Designing a minibinder against a TusA family sulfurtransferase

The site on this target, a TusA family sulfurtransferase from Alphaproteobacteria, posed a mixed chemical problem. A binder had to cover a largely nonpolar helical surface while accommodating the arginines and aspartates around it, whose charges are costly to bury unpaired.

Target sequence: MGCARGQRSRTIYWNIVPVSSAEIPPTVSVVTLDITDDVCPMTFVRTRIELDRLPADGVLVVLLADGEPLENVPRSAAELGYRVDPPEPHPPGSGIWRITIRHHPQATSGG

Starting binder, 93 residues: GSERRRELRREFNKVFRKIKKYAKKMKRLAKDAKGIDPERAKELEELGRRMEKSLEFFKDYFNSVSSERLLRLVLKQILYAERFFRRRMEELV

Modelled complex:
């Protein structure tokens, strides 16, 4: 059984709608959390804290070890209502994986 | 506001001290087990190390947050960690 049972700085948002051609589109903020050196319970703790900070248009990238973190972190984030992309090796054979997490576009947070 | 934040800080400190006490207990029990059950001694040492690394994180994070909302989140997380460590300690002891 794993550590958790059953079982995520420059965001530029313009309200500039100039009549000129000098528009600057919003940029997505990306935060990277490296928990490859963490073990339970800190893998879950750190991820949960970063997910709470995640802006509506933000992206959280989590680097984590194979094994229990790779099982628990994506599942726990999805259970909280976040959109989680399939894990990707980072790189293959390293034992390190990359998880990308966003707010679900249409999800209603359950708290 | 500021009174609620003080309450949250007091509760955090209580849990922080509990985990610190567990870590000291793990260290003592590991020392006692070394000559008798080396595998158990290693498990106790490792759990104590995890507790200490968690305390370092919580101390730093707690000192960096000031809003009531973030203090509530930090308190929830250290309570989760305390329950995890208590269960693991009880399994080993």
């Amino acid at each position: 059984m794993g550590c958790a049972r059953g079982q995520r700085s420059r965001t530029i948002y313009w309200n500039i709608v100039p009549v000129s051609s000098a528009e600057i589109p919003p940029t997505v903020s990306v935060v990277t959390l490296d928990i490859t050196d963490d073990v339970c319970p800190m893998t879950f703790v750190r991820t949960r804290i970063e997910l709470d900070r995640l802006p509506a248009d933000g992206v959280l990238v989590v680097l984590l070890a194979d094994g229990e973190p790779l099982e628990n972190v994506p599942r726990s984030a999805a259970e909280l209502g976040y959109r989680v992309d399939p894990p990707e090796p980072h790189p293959p054979g390293s034992g390190i994986w990359r998880i990308t997490i966003r707010h679900h576009p249409q999800a209603t947070s359950g708290g | 506001g500021s009174e609620r934040r003080r309450e949250l800080r007091r509760e955090f400190n209580k849990v922080f001290r509990k985990i610190k006490k567990y870590a000291k207990k793990m260290k003592r029990l590991a020392k006692d087990a070394k000559g008798i059950d080396p595998e158990r001694a290693k498990e106790l040492e490792e759990l104590g190390r995890r507790m200490e690394k968690s305390l370092e994180f919580f101390k730093d994070y707690f000192n960096s947050v000031s809003s009531e909302r973030l203090l509530r989140l930090v308190l929830k997380q250290i309570l989760y960690a305390e329950r995890f460590f208590r269960r693991r300690m009880e399994e080993l002891v």

The binder's second and third helices faced the target's nonpolar Pro41, Met42, Phe44, Val45 and Ile49. Beside these lay the target's Arg46, Arg48, Asp52 and Arg53, and a loop carrying Asp37, Asp38, Val39 and Cys40. Each mutant was made from and compared with the baseline, the best design up to that point. All structures and outcomes here were computed, and none was checked by experiment.

1. With Phe58Tyr + Gln77Ser present, the binder's predicted hold on the target loosened greatly. Binder Phe58, on helix 2, had covered target Met42 and Val45, while Gln77, on helix 3, had met Val45, Arg48 and Ile49. The mutant could not be placed reliably. A buried hydroxyl at 58 or a gap left by the short serine might have been responsible.

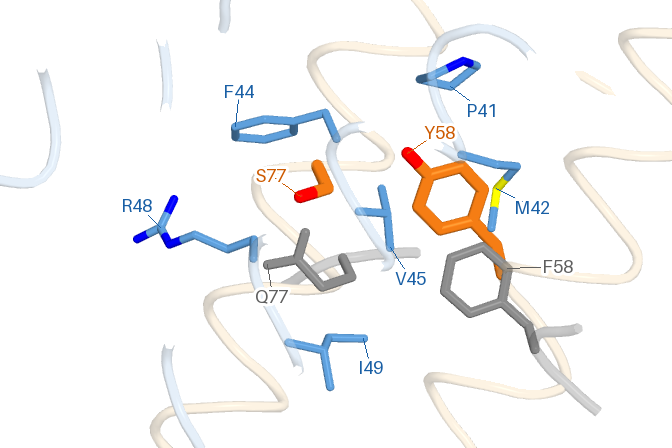
Phe58Tyr + Gln77Ser, with old side chains gray, new ones orange, and target residues including Met42, Val45, Arg48 and Ile49 blue. Throughout, dashed lines are the polar contacts of just the one model drawn; the text goes by what most predictions agree on, which may be fewer bonds.

2. It seemed that Phe58Tyr + Tyr61Asn left predicted affinity far lower. Binder Tyr61 had rested against target Ile49, which a small, polar asparagine would cover poorly. No dependable binding arrangement emerged. Sharing Phe58Tyr with the previous mutant cast suspicion on that swap without isolating it.

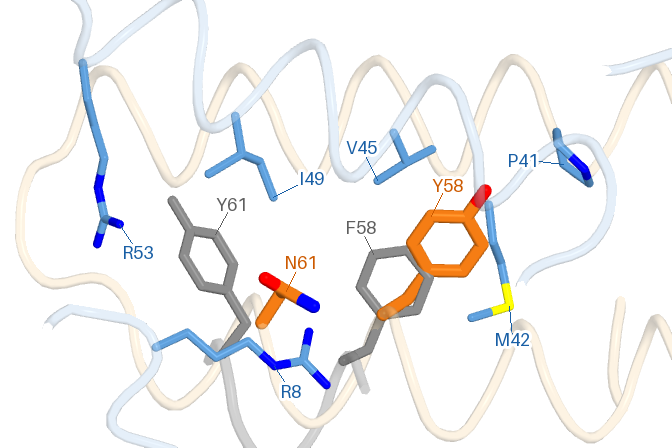
Phe58Tyr + Tyr61Asn near target Met42, Val45, Ile49 and Arg53.

3. Bearing Arg69Glu + Tyr80Met, the binder was predicted to bind far less strongly. On helix 3, Arg69 had formed a salt bridge with target Asp52, and Tyr80 had covered target Pro41, Phe44 and Val45. The mutant's placement was uncertain, but charge repulsion and loss of the ring were both plausible costs.

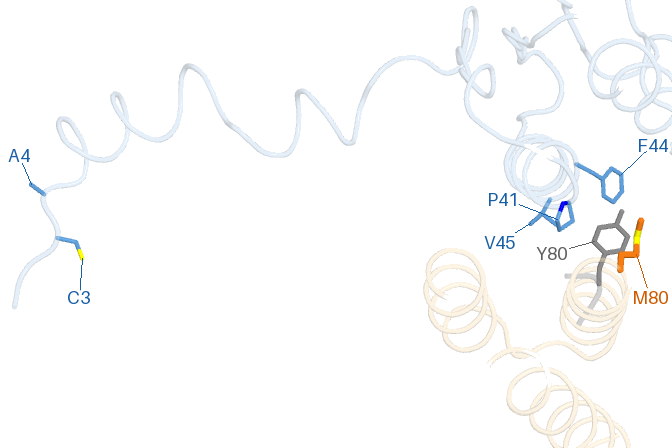
Tyr80Met near target Pro41, Phe44 and Val45.

4. With Leu47Met in place, the modelled hold stayed about the same. Neither side chain at this helix 2 position touched the target consistently, so the interface probably had little to gain or lose. The swap was not kept.

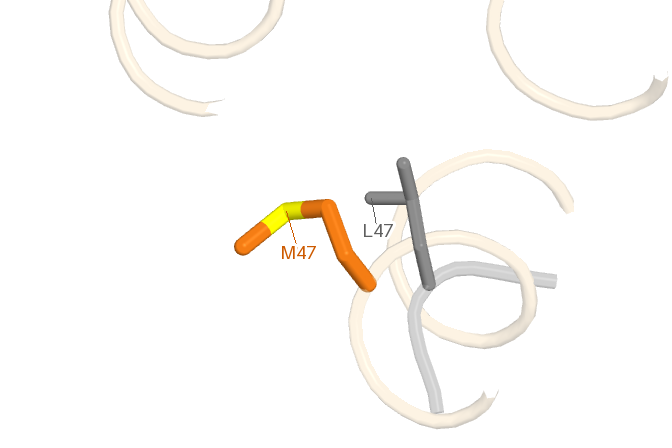
Leu47Met, with no target residue close enough to draw.

5. Arg50Leu + Phe84Met appeared to leave computed affinity much lower. Binder Arg50 had lain against target Val39, and binder Phe84 against Cys40 and Pro41. Both swaps changed the shape presented to the target's loop, and one removed a charge, but no trustworthy complex was available to tell which mattered.

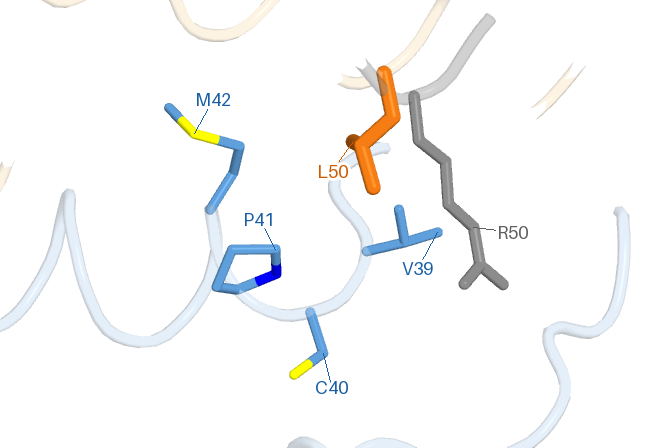
Arg50Leu near target Val39, Cys40, Pro41 and Met42.

6. Carrying Phe57His + Tyr80Trp, the binder was expected to bind less strongly. On helix 2, His57 kept the phenylalanine's contacts with target Met42 and Arg46 but lost Val45 and Ile49. The bulkier Trp80 kept target Pro41 and traded Phe44 and Val45 for Cys3 and Cys40. The binder shifted, and its Gln77 left target Arg48. Thinner coverage of the nonpolar helix may have contributed.

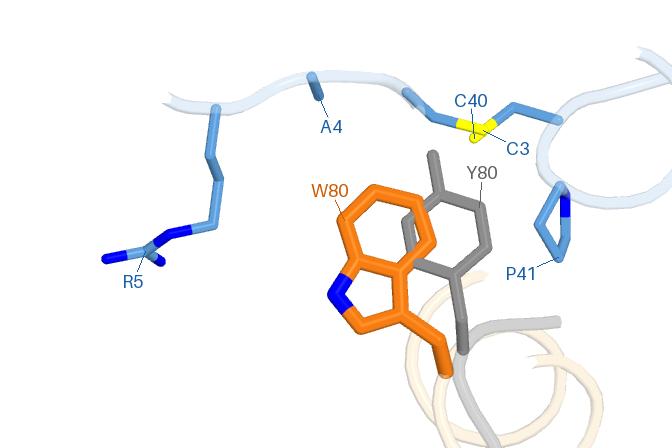
Tyr80Trp near target Cys3, Cys40 and Pro41, with the old binder laid onto the new pose.

7. With Tyr80Met alone, the predicted hold weakened sharply. The binder no longer had a clear position on the target. In this background, a flexible methionine apparently could not replace the broad ring over target Pro41, Phe44 and Val45. This swap could therefore have sufficed to explain mutant 3.

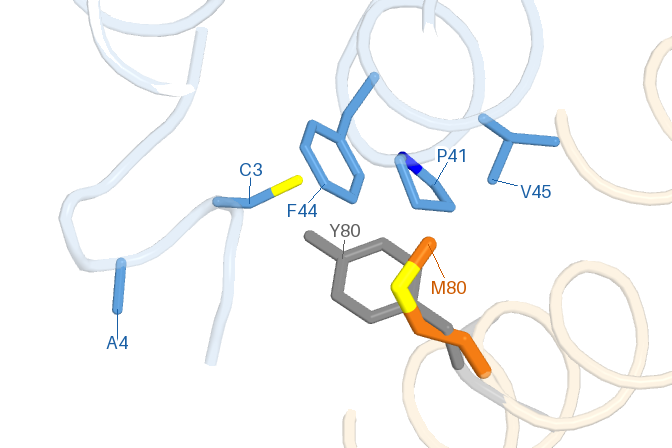
Tyr80Met beside target Cys3, Ala4, Pro41, Phe44 and Val45.

8. It seemed that Phe58Met left modelled affinity far lower. No reliable complex was obtained. Since methionine is also nonpolar, the result suggested that target Met42 and Val45 were better served by the size and rigidity of the phenyl ring.

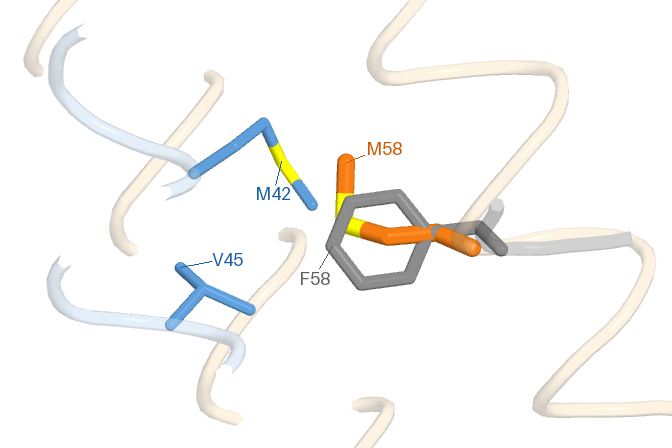
Phe58Met beside target Met42 and Val45.

9. Bearing Leu73Met, the binder was predicted to bind more weakly. Leu73, on helix 3, had touched target Ile49 and Asp52, whereas methionine reached only Asp52. The branched leucine probably fitted better against Ile49.

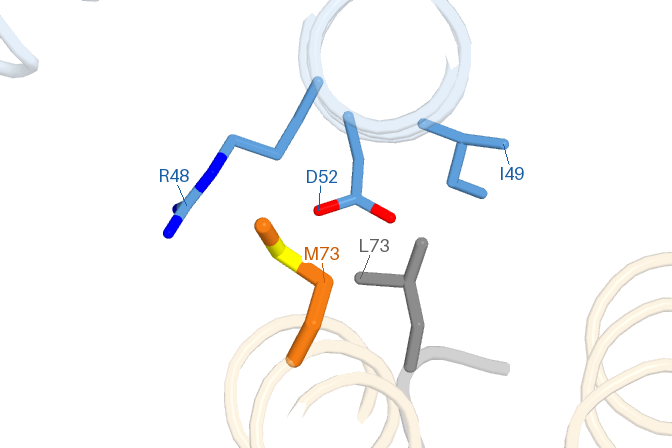
Leu73Met beside target Arg48, Ile49 and Asp52.

10. Once Arg50Glu + Ala81Lys were introduced, the computed hold loosened greatly. The mutant's binding geometry was unresolved. Binder Ala81 had sat against target Pro41, where a long, charged lysine might not fit, and glutamate at 50 would have put negative charge near the target's acidic loop.

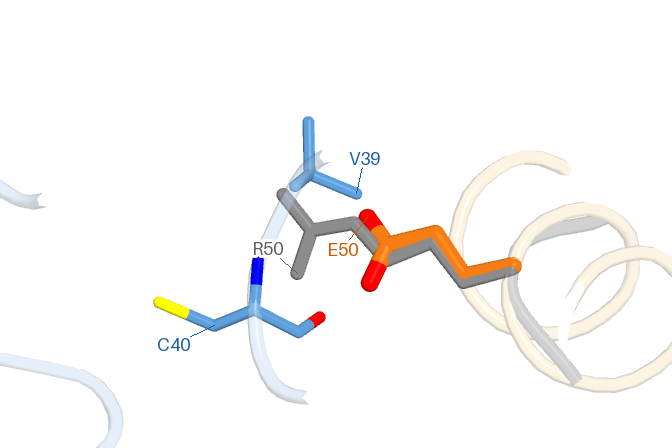
Arg50Glu near target Val39 and Cys40, with the mutant laid onto the earlier design's pose.

11. Phe57Tyr appeared to leave predicted affinity higher. The ring stayed against target Met42 and Arg46, gave up Val45 and Ile49, and the residue gained a hydrogen bond to Arg46. The binder shifted, and its Ser64 formed a hydrogen bond with target Arg53. His57 had lost the same nonpolar contacts without gaining such a bond, suggesting that tyrosine suited this border between nonpolar and charged surface. This mutant became the baseline.

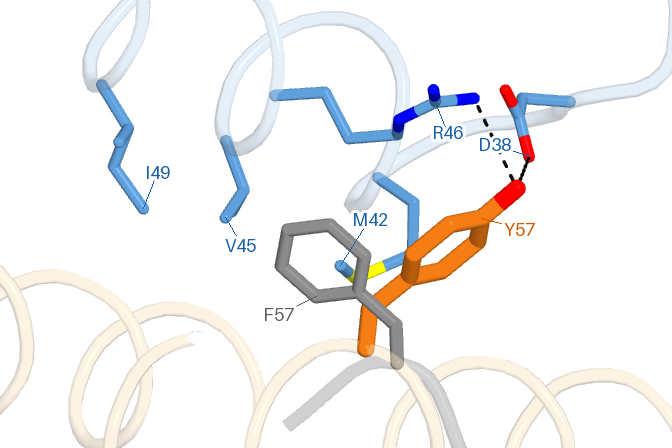
Phe57Tyr among target Asp38, Met42, Val45, Arg46 and Ile49.

12. Carrying Gln77Leu + Tyr80Met, the binder was predicted to bind more strongly. Gln77 had touched target Val45 and Arg48, and leucine added Phe44 and Ile49. Met80 retained only target Phe44, while binder Leu70 gained contact with Asp52. Leucine's wider nonpolar coverage may have made the ring at 80 dispensable. However, Tyr57 also distinguished this design from mutant 7, and Gln77Leu was never tried alone. Both swaps were carried forward.

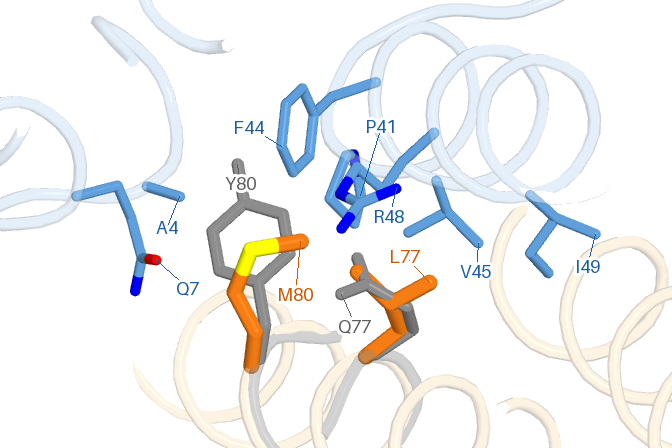
Gln77Leu + Tyr80Met near target Phe44, Val45, Arg48 and Ile49, with the old binder laid onto the new pose.

13. With Val65Ile + Leu73Tyr present, the expected hold became far weaker. Val65, in a binder loop, had only grazed target Arg53, while Leu73 lay against target Arg48 and Asp52. Tyrosine may have crowded that spot, though the mutant could not be positioned well enough to confirm it.

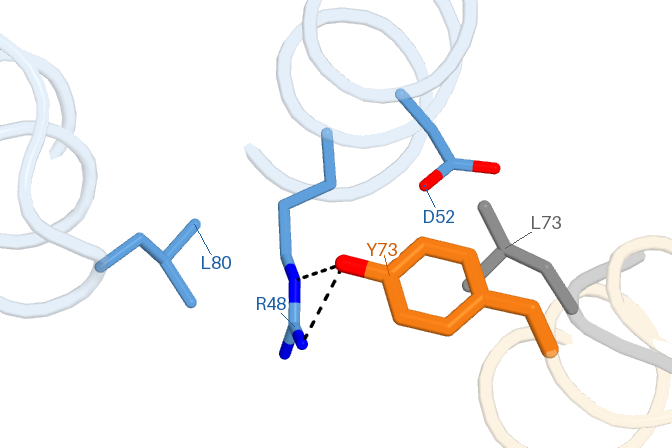
Leu73Tyr near target Arg48, Asp52 and Leu80.

14. It seemed that Arg50Ile + Phe58Met left computed affinity lower. Ile50 still touched target Val39 but could not make the hydrogen bond that the baseline's arginine gave to the Cys40 backbone. Met58 still met target Met42 and Val45. Either the lost bond or, as mutant 8 suggested, the lost ring could have contributed.

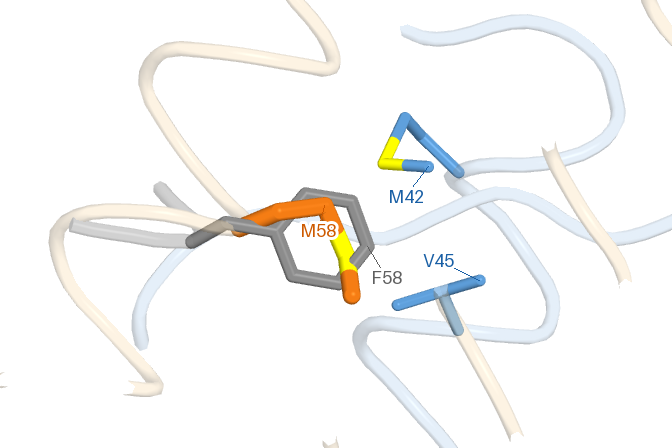
Phe58Met alongside target Met42 and Val45.

15. Bearing Arg50Trp + Leu73Trp, the binder was modelled to bind far less strongly. It found no convincing placement. Large indole rings may have been too bulky where Arg50 had met target Val39 and Cys40, or where Leu73 had met target Arg48 and Asp52.

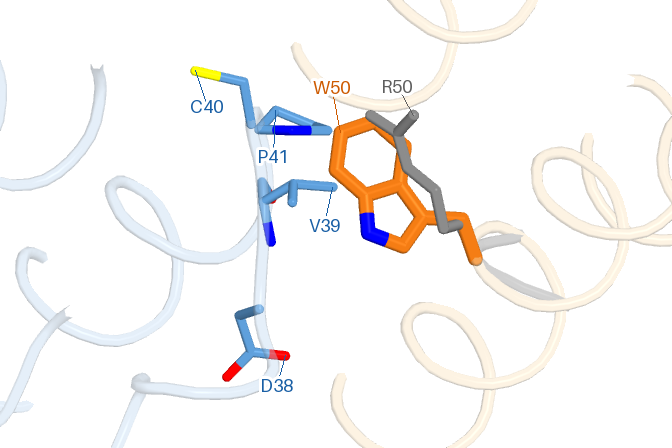
Arg50Trp near target Asp38, Val39, Cys40 and Pro41, with the mutant laid onto the earlier design's pose.

16. With Arg69Asn + Val74Asn in place, the predicted hold loosened sharply. Neither asparagine on helix 3 maintained contact with the target. Arg69's salt bridge and binder Leu70's contact with target Asp52 disappeared, as did Val74's faint contact with target Ile49. The lost charge pair was a likely cost, although a polar residue at 74 might also have disturbed the binder's own packing.

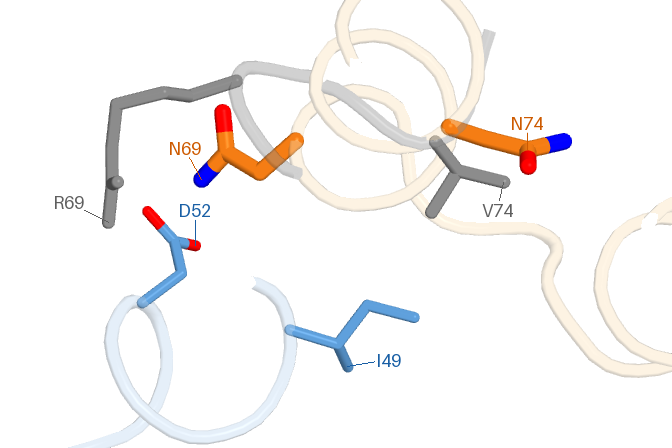
Arg69Asn + Val74Asn near target Ile49 and Asp52.

17. Ser64Gly + Arg83Asn appeared to leave predicted affinity higher. Ser64, at the end of helix 2, had by then only brushed target Arg53, and glycine made no lasting contact. Position 83, on helix 3, had none before or after, and binder Leu70 lost target Asp52. The contacts did not explain the gain. Both swaps were kept.

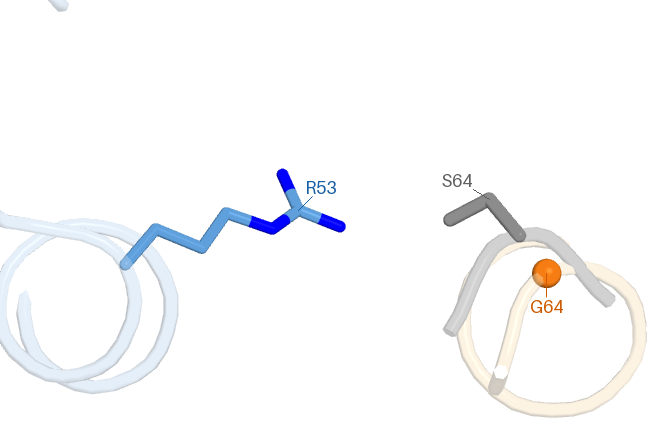
Ser64Gly near target Arg53.

Mutant 17 was the best design overall. It carried Phe57Tyr + Ser64Gly + Gln77Leu + Tyr80Met + Arg83Asn and was predicted to bind far better than the starting design, through a confidently modelled interface.

Final sequence: GSERRRELRREFNKVFRKIKKYAKKMKRLAKDAKGIDPERAKELEELGRRMEKSLEYFKDYFNGVSSERLLRLVLKLILMAENFFRRRMEELV

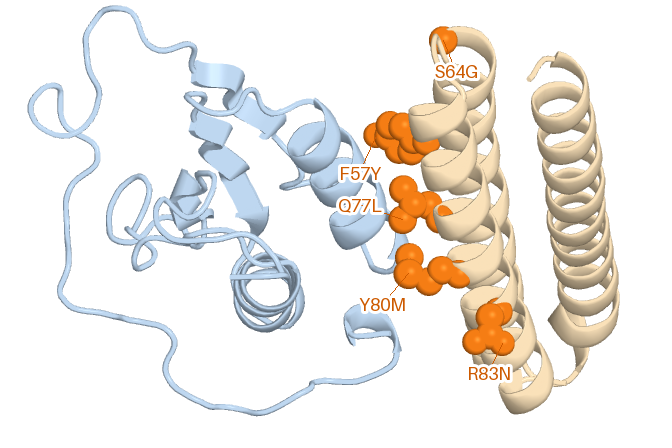
The whole final complex, with the target pale blue, the binder pale orange, and side chains that differ from the start as orange spheres.

The predictions favored a closely fitted nonpolar center. Binder Phe58 covered target Met42 and Val45, Leu73 met Arg48, Ile49 and Asp52, and Leu77 spanned Phe44, Val45, Arg48 and Ile49. Binder Met80, against target Phe44, was favored only alongside Leu77 and Tyr57; the starting design preferred tyrosine there. Binder Ser54 on target Met42, Tyr61 on Ile49, and Phe84 and Phe85 on Pro41 completed the surface, although none was varied alone.

Around that center, the predictions favored polar partners: binder Tyr57 hydrogen bonding to target Asp38 and Arg46, Arg50 to the Cys40 backbone, and Lys53 and Arg69 pairing with Asp38 and Asp52, respectively. Of these, only Tyr57 had the support of a single swap. Methionine at binder position 58 or 73 was disfavored on its own. On the weaker evidence of paired swaps, the predictions also argued against tyrosine at 58, large rings at 73, lysine at 81, short polar residues at 61, 74 or 77, and giving up the arginines at 50 and 69.